# Side-chain replacements in a minibinder against a bacterial polymerase nucleotidyl transferase domain-containing protein

Target sequence: MTQKEKVAVVARKFKQAIENKYDIIEMKLFGSSARNDHSKTSDIDLMVRLQKVDRKIEEDLFDMAYDLELEYDCVIDVIVLPQNLGNYIPLYQNIQKEGIAI

Starting binder sequence: NDILDILAEPAEEIIESIEEILEESNDPELKKSIEAFLKESKKRLKKLKKLAKKAEGNPEKREEVNRELRQELRELKQKWKIFSYQLANQ

Computed backbone of the complex, before any changes:
């Protein structure tokens, strides 16, 4: 399985797991995974923006990511964003510029 | 032990990066926010090291502790990414 194929499969499975429990506003790949740089990517960078975010929801997403990391032998860096972006605007704008919708 | 090195090393690299930025900063208010973030990051590294030591002492709970270690590292990386983009827009 190529890194590009692994990224696609993991992103899809992560989205499916989240959709079963939570209302997703948007989800994007970003960083080197979004640039399709096959030679250098070890981390899968994902942003998930949800209708509601609290600590318990965030921890649940982290558990889902951990399970996928074990299954696919990968590293997932997930950024969980609320509907009201507030303090997240600079990071969010960069992700909007570089990211790929899932 | 190997898990300790794998998880602690990225956290230590983040802290080193923050320390470099602090040293190079000349803006007093920016230095204050960097110092606050550094303090919180060091606290998280200390927690990571404590959890890793617990995993060594408790083989039966190794998976539970590894999950907690991974989540702590992930959260530190998330907060660093958020903070670093804030710094770039100062």
């Amino acid at each position: 399985m190529t890194q590009k194929e692994k990224v696609a499969v993991v992103a899809r499975k992560f989205k499916q797991a989240i959709e079963n429990k939570y209302d997703i506003i948007e989800m994007k790949l970003f960083g080197s995974s979004a640039r399709n740089d096959h030679s250098k990517t070890s981390d899968i960078d994902l942003m998930v923006r949800l209708q509601k975010v609290d600590r318990k929801i965030e921890e649940d997403l982290f558990d889902m990511a951990y399970d996928l990391e074990l299954e696919y032998d990968c590293v997932i860096d997930v950024i969980v964003l609320p509907q009201n972006l507030g303090n997240y605007i600079p990071l969010y704008q960069n992700i909007q510029k570089e990211g790929i919708a899932i | 032990n190997d898990i300790l090195d794998i998880l602690a090393e990225p956290a230590e690299e983040i802290i080193e990066s923050i320390e470099e930025i602090l040293e190079e900063s000349n803006d007093p208010e920016l230095k204050k926010s960097i110092e606050a973030f550094l303090k919180e990051s060091k606290k998280r590294l200390k927690k990571l090291k404590k959890l890793a030591k617990k995993a060594e002492g408790n083989p039966e709970k190794r998976e539970e502790v590894n999950r907690e270690l991974r989540q702590e590292l992930r959260e530190l990386k998330q907060k660093w990414k958020i903070f670093s983009y804030q710094l770039a827009n100062q």

All structures and binding changes described here were predicted computationally, and none was measured in the laboratory.

## 1. Asn89Leu

Asn89Leu was predicted to bind worse than the starting design, which remained the baseline. Both side chains rested against target Pro90 from the binder's terminal loop. The more hydrophobic leucine found no additional partner, and the contacts did not explain the decline.

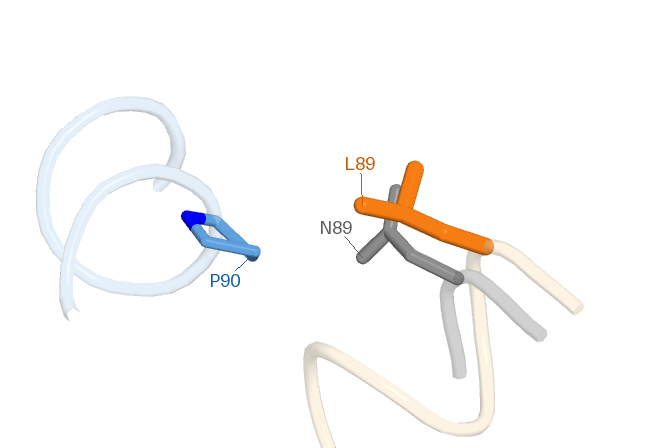
Asn89Leu beside target Pro90, with the old side chain in gray, the new one in orange and target residues in blue. Here and below, any dashes link polar atoms that lie close in one sampled model; some don't hold up in repeat predictions, and the text doesn't count them.

## 2. Gln71Arg/Arg74Gln/Lys81Arg

Gln71Arg/Arg74Gln/Lys81Arg improved predicted binding and became the baseline. On the binder's third helix, Arg71 replaced a hydrogen bond to target Asp63 with salt bridges to Glu59 and Asp63. Binder Gln74 gave up a salt bridge to target Glu69 but added a hydrogen bond to the Val78 backbone. Binder Arg81 kept lysine's packing against target Phe30, Ile79 and Leu91 while also reaching Asp45. Better pairing with acidic residues may have helped, although no replacement was isolated.

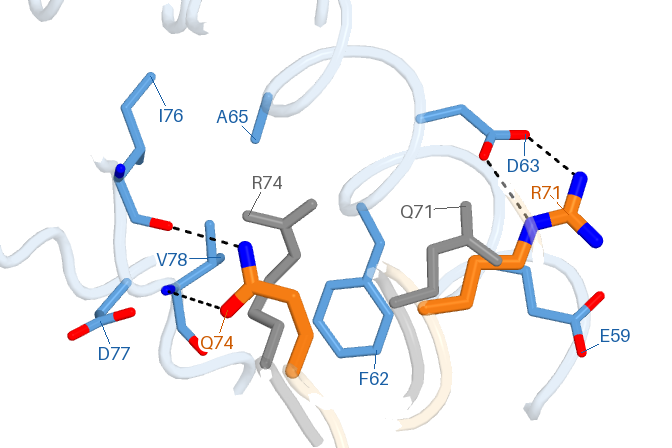
Gln71Arg and Arg74Gln with target Glu59, Phe62, Asp63, Ile76 and Val78.

## 3. Arg71Gly/Lys77Ser/Gln78Val/Arg81Ile

Arg71Gly/Lys77Ser/Gln78Val/Arg81Ile was predicted to bind far worse and was discarded. The complex could not be modelled reliably. The replacements removed the binder side chains that had paired with target Glu59, Asp63, Asp77 and Asp45 and hydrogen-bonded to Glu58 and the Val80 backbone, plausibly too much polar anchoring to lose together.

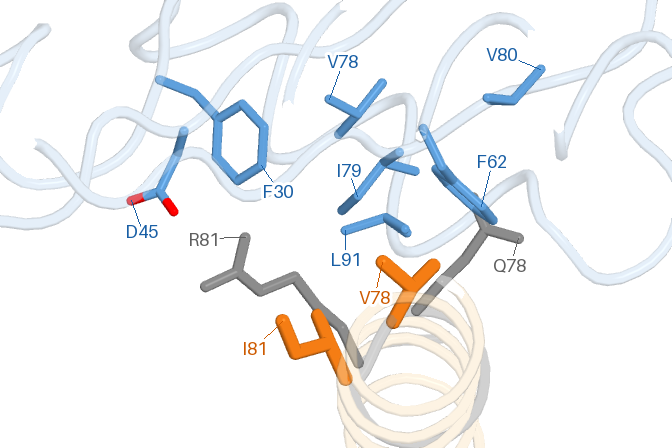
Gln78Val and Arg81Ile with target Phe30, Asp45, Ile79, Val80 and Leu91.

## 4. Arg67His

With Arg67His, predicted binding worsened and the baseline stood. Binder Arg67, on the third helix, had lain against target Tyr66 and formed salt bridges with Asp63 and Asp67. Histidine, shorter and mostly neutral, kept only the tyrosine contact, suggesting that the charge pairing mattered.

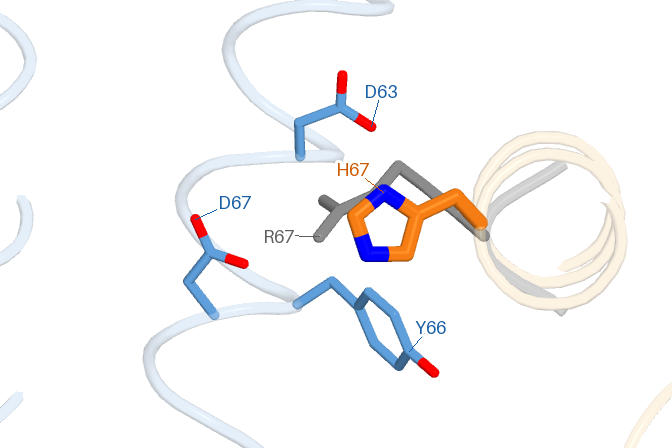
Arg67His with target Asp63, Tyr66 and Asp67.

## 5. Arg67Glu

Arg67Glu was predicted to bind far worse and was rejected. No trustworthy binding arrangement emerged. A carboxylate in place of the binder's arginine would face target Asp63 and Asp67, probably turning attraction into repulsion.

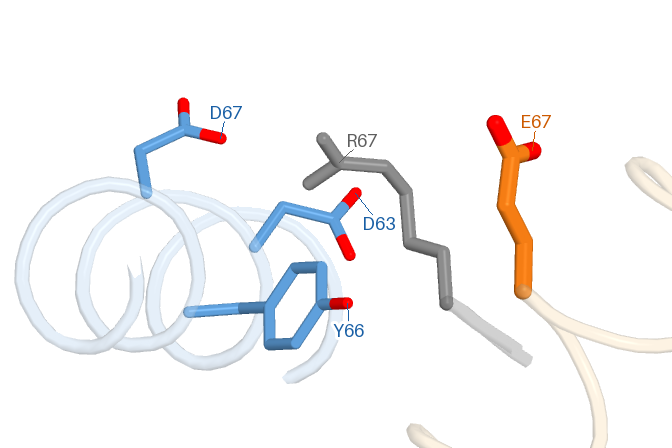
Arg67Glu with target Asp63, Tyr66 and Asp67.

## 6. Arg67Ser

Arg67Ser also gave far worse predicted binding, leaving the baseline unchanged. The serine made no persistent target contact, and binder Arg70 lost its links to target Asp77 and the Ile76 backbone. Comparison with histidine suggested that both positive charge and enough bulk to reach target Tyr66 were useful here.

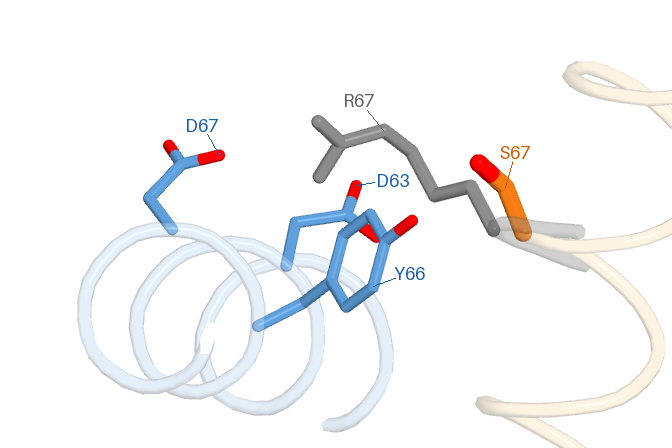
Arg67Ser with target Asp63, Tyr66 and Asp67.

## 7. Arg70Met/Lys77Tyr/Gln78Ile

Predicted binding was far worse for Arg70Met/Lys77Tyr/Gln78Ile, which was dropped. Its placement on the target was too uncertain to interpret. In the baseline, binder Arg70 had paired with target Glu69 and Asp77, and binder Lys77 with Asp77. Neutral side chains could not reproduce these salt bridges, nor could isoleucine supply the hydrogen bonds of binder Gln78.

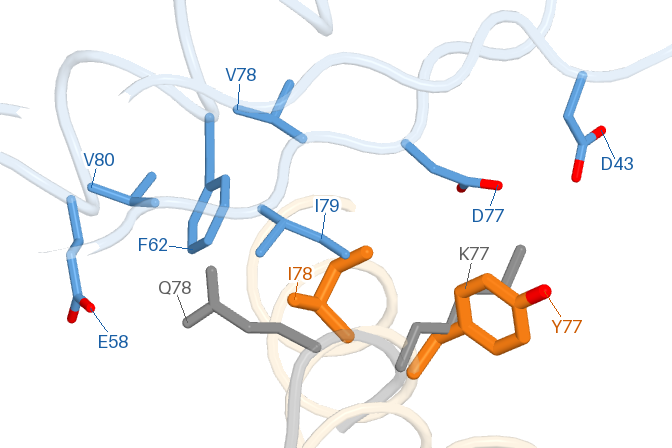
Lys77Tyr and Gln78Ile with target Glu58, Asp77, Ile79 and Val80.

## 8. Asn66Gln/Glu72Lys/Glu75Gln/Arg81Leu

Asn66Gln/Glu72Lys/Glu75Gln/Arg81Leu was predicted to bind about as well as the baseline and was not adopted. Binder positions 72 and 75 lost their salt bridges to target Arg55, but Gln75 met target Phe62 and no longer placed a negative charge near Glu58. Binder Leu81 preserved the packing against target Phe30, Ile79 and Leu91 without the Asp45 salt bridge, while binder position 66 remained peripheral. Gains and losses may have cancelled.

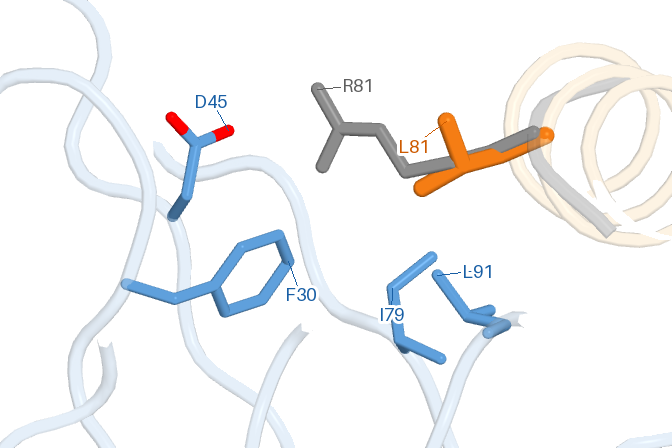
Arg81Leu with target Phe30, Asp45, Ile79 and Leu91.

## 9. Gln74Lys/Gln78Tyr/Arg81Phe

Gln74Lys/Gln78Tyr/Arg81Phe was set aside with far worse predicted binding. Binder Lys74 gained a salt bridge to target Glu69 but lost the Val78 backbone bond, and binder Tyr78 kept glutamine's hydrogen bonds while reaching target Phe62. Binder Phe81 lost target Phe30 and Asp45, and binder Arg67 and Arg70 lost salt bridges to target Asp63 and Asp77, respectively. These losses apparently outweighed the new contacts.

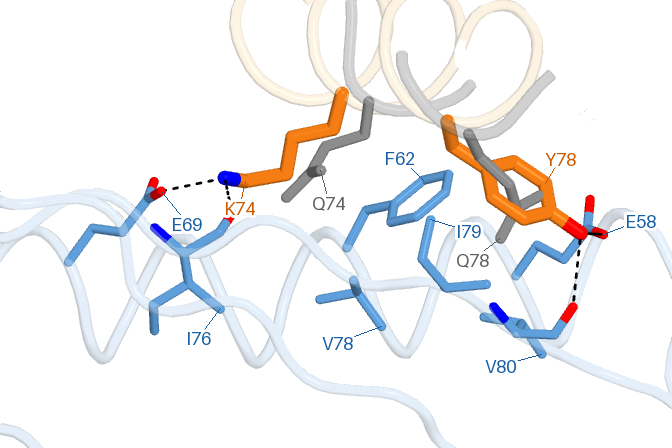
Gln74Lys and Gln78Tyr with target Glu58, Phe62, Glu69, Ile76 and Val80.

## 10. Tyr85Ser

Tyr85Ser was predicted to bind better and became the baseline. Near the end of the binder's third helix, serine still touched target Pro90 and Leu91 but gave up tyrosine's packing and hydrogen bond with Asn94. Elsewhere, binder Glu63 gained a hydrogen bond to target Tyr66, while binder Glu72 lost its salt bridge to target Arg55. The contacts offered no clear explanation, though a smaller residue may have let the helix seat more comfortably.

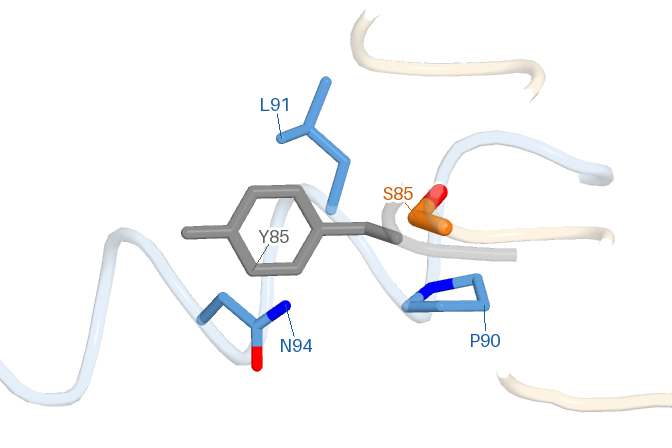
Tyr85Ser with target Pro90, Leu91 and Asn94.

## 11. Asn66Arg/Glu75Phe/Gln86Phe

Asn66Arg/Glu75Phe/Gln86Phe was predicted to bind worse and was not retained. Each new side chain found packing: binder Arg66 against target Tyr66, binder Phe75 against target Arg55, Glu58, Glu59 and Phe62, and binder Phe86 against target Pro90. However, binder Arg70, Arg81 and Ile82 lost contact with target Asp77, Leu91 and Tyr88, respectively, which may have offset these gains.

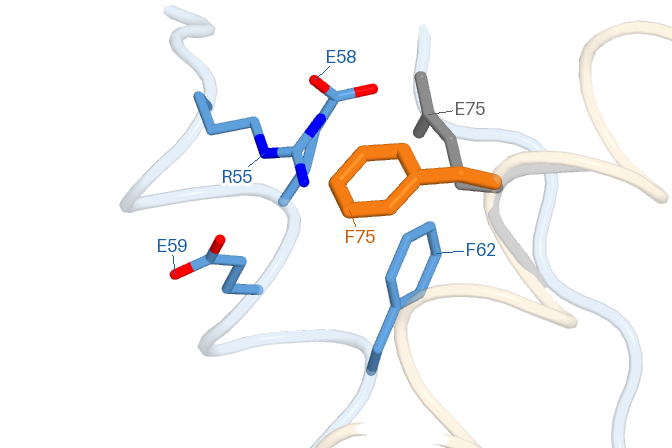
Glu75Phe with target Arg55, Glu58, Glu59 and Phe62.

## 12. Glu75Gly/Gln78Trp/Arg81Trp/Ser85Leu

Glu75Gly/Gln78Trp/Arg81Trp/Ser85Leu gave far worse predicted binding and was discarded. Binder Trp78 occupied the site formerly held by Arg81, among target Phe30, Asp45, Ile79 and Leu91. Binder Trp81 moved on to target Pro90, Leu91 and Asn94, leaving binder Leu85 only grazing that proline. The helix appeared to have slid along the target, perhaps because of the bulky tryptophans and helix-weakening glycine.

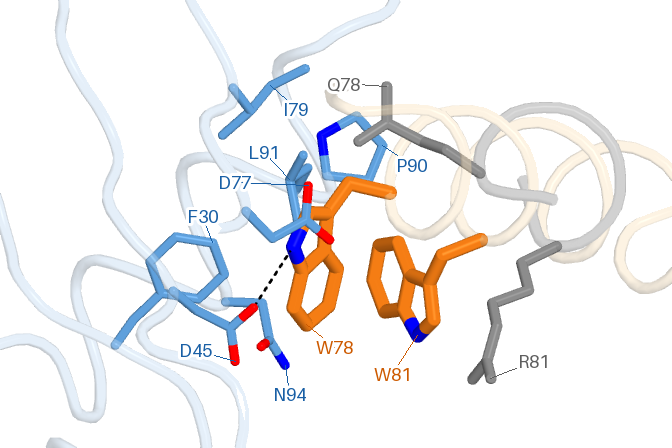
Gln78Trp and Arg81Trp with target Phe30, Asp45, Ile79, Pro90 and Leu91, the old binder overlaid on the new pose.

## 13. Asn66Arg/Gln78Met/Arg81Lys

For Asn66Arg/Gln78Met/Arg81Lys, predicted binding was worse, so the baseline was kept. Binder Arg66 again lay against target Tyr66. Binder Met78 traded hydrogen bonds to target Glu58 and the Val80 backbone for nonpolar contact with Ile79 and Val80. Binder Lys81 retained the salt bridge to target Asp45 but no longer reached Phe30. Which change was responsible could not be determined.

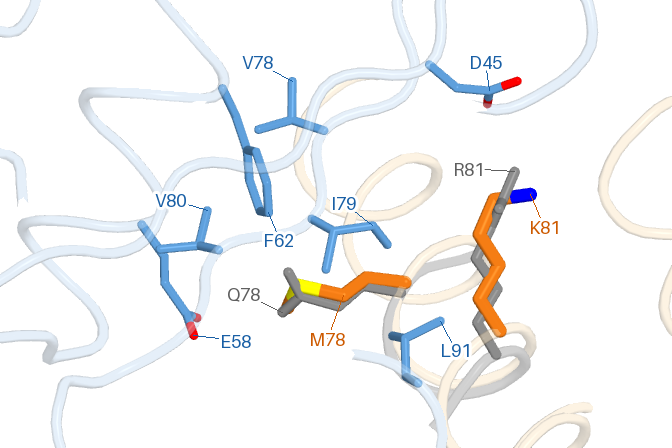
Gln78Met and Arg81Lys with target Asp45, Glu58, Ile79, Val80 and Leu91.

## 14. Arg44Val

Arg44Val was predicted to bind worse and was rejected. Arg44, on the binder's second helix, had sat near the like-charged target Arg55, whereas valine made no lasting target contact. Removing that repulsion should have helped, so the direct contacts did not account for the result. Valine's low helix propensity was one possible cause.

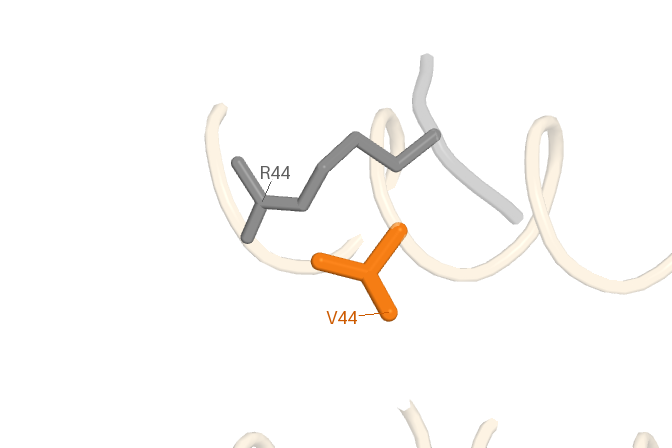
Arg44Val, with the old binder overlaid on the new pose and no target residue close enough to be drawn.

## 15. Glu75Phe/Gln78Met/Trp80Tyr/Gln86Phe

Glu75Phe/Gln78Met/Trp80Tyr/Gln86Phe was predicted to bind better and became the baseline. Binder Phe75 replaced a negative charge near target Glu58 with a ring lying against Arg55, Glu58 and Phe62. Binder Met78 exchanged its hydrogen bonds for contact with target Phe62, Ile79 and Val80. Binder Phe86 covered target Pro90, while binder position 80 stayed off the interface. The gain came despite binder Arg67 losing its contacts with target Asp63.

Phe75 and Met78 may have worked together by forming a continuous nonpolar surface over target Phe62. Each had appeared without the other in variants 11 and 13, but both of those also carried Asn66Arg, so cooperation remained an inference.

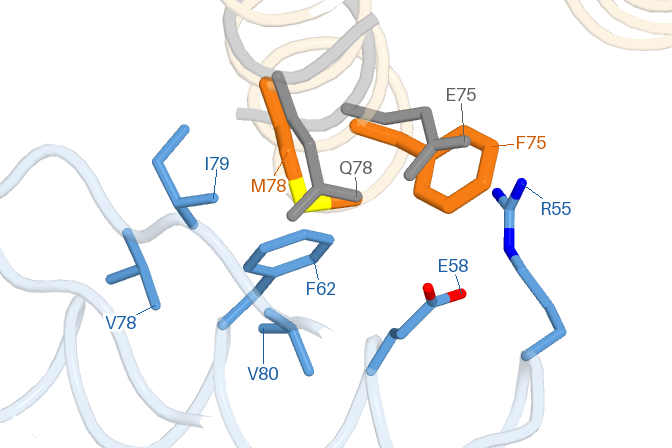
Glu75Phe and Gln78Met with target Arg55, Glu58, Phe62, Ile79 and Val80.

## 16. Arg44Ser/Gln74Arg/Ile82Arg/Ser85Glu

Arg44Ser/Gln74Arg/Ile82Arg/Ser85Glu was predicted to bind far worse and was not kept. Binder Arg74 paired with target Glu69 and binder Arg82 hydrogen-bonded to target Tyr88, while binder Ser44 made no stable contact. Binder Glu85 lost serine's hydrogen bond to the target Leu91 backbone. The binder also shifted, separating its Met78 from target Phe62 and Val80 and its Arg81 from target Phe30. The new polar contacts apparently did not compensate for this lost packing.

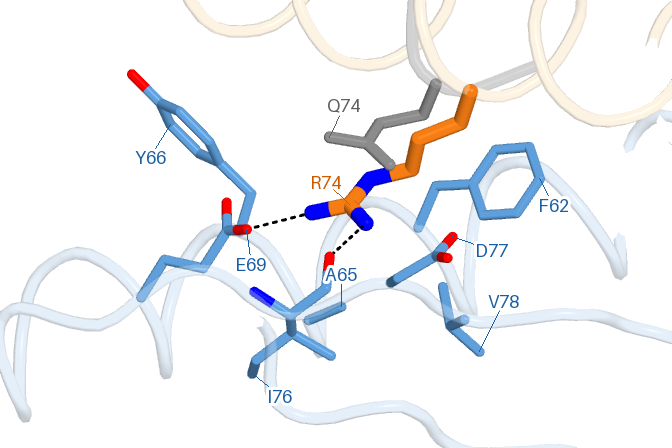
Gln74Arg with target Phe62, Glu69, Ile76 and Val78.

## Final design and target preferences

Variant 15 was the best overall, with a confidently modelled interface and far better predicted binding than the starting design. It carried Gln71Arg/Arg74Gln/Glu75Phe/Gln78Met/Trp80Tyr/Lys81Arg/Tyr85Ser/Gln86Phe.

Final binder sequence: NDILDILAEPAEEIIESIEEILEESNDPELKKSIEAFLKESKKRLKKLKKLAKKAEGNPEKREEVNRELRRELQFLKMKYRIFSSFLANQ

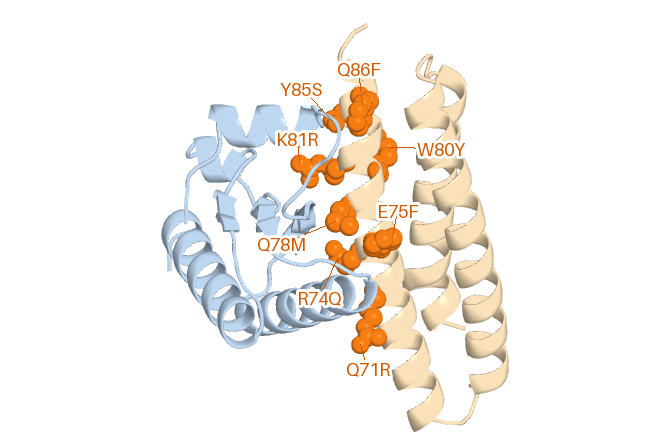
The final complex, with the target in pale blue, the binder in pale orange and side chains that differ from the start as orange spheres.

The predictions favored a helix with a nonpolar center flanked by charged residues. Binder Gln74, Phe75 and Met78 surrounded target Phe62, with the methionine extending to the strand residues Ile79 and Val80. Binder Arg71 paired with target Glu59 and Asp63, binder Glu72 with target Arg55, and binder Arg70 lay against target Tyr66. Binder position 81 suited arginine, which combined packing against target Phe30 and Ile79 with salt bridges to Asp45 and Asp77, although leucine was tolerated in one combination. Beside target Pro90, the favored binder residues were a small serine at 85 and a phenylalanine at 86. Of the retained replacements, only Tyr85Ser was tested alone.

The predictions also favored keeping binder Arg44 and Arg67, although neither showed a clear attractive contact in the final model. They disfavored acidic or small residues at binder position 67, leucine at 89, combinations that stripped several basic side chains, and combinations with aromatic rings at both 78 and 81.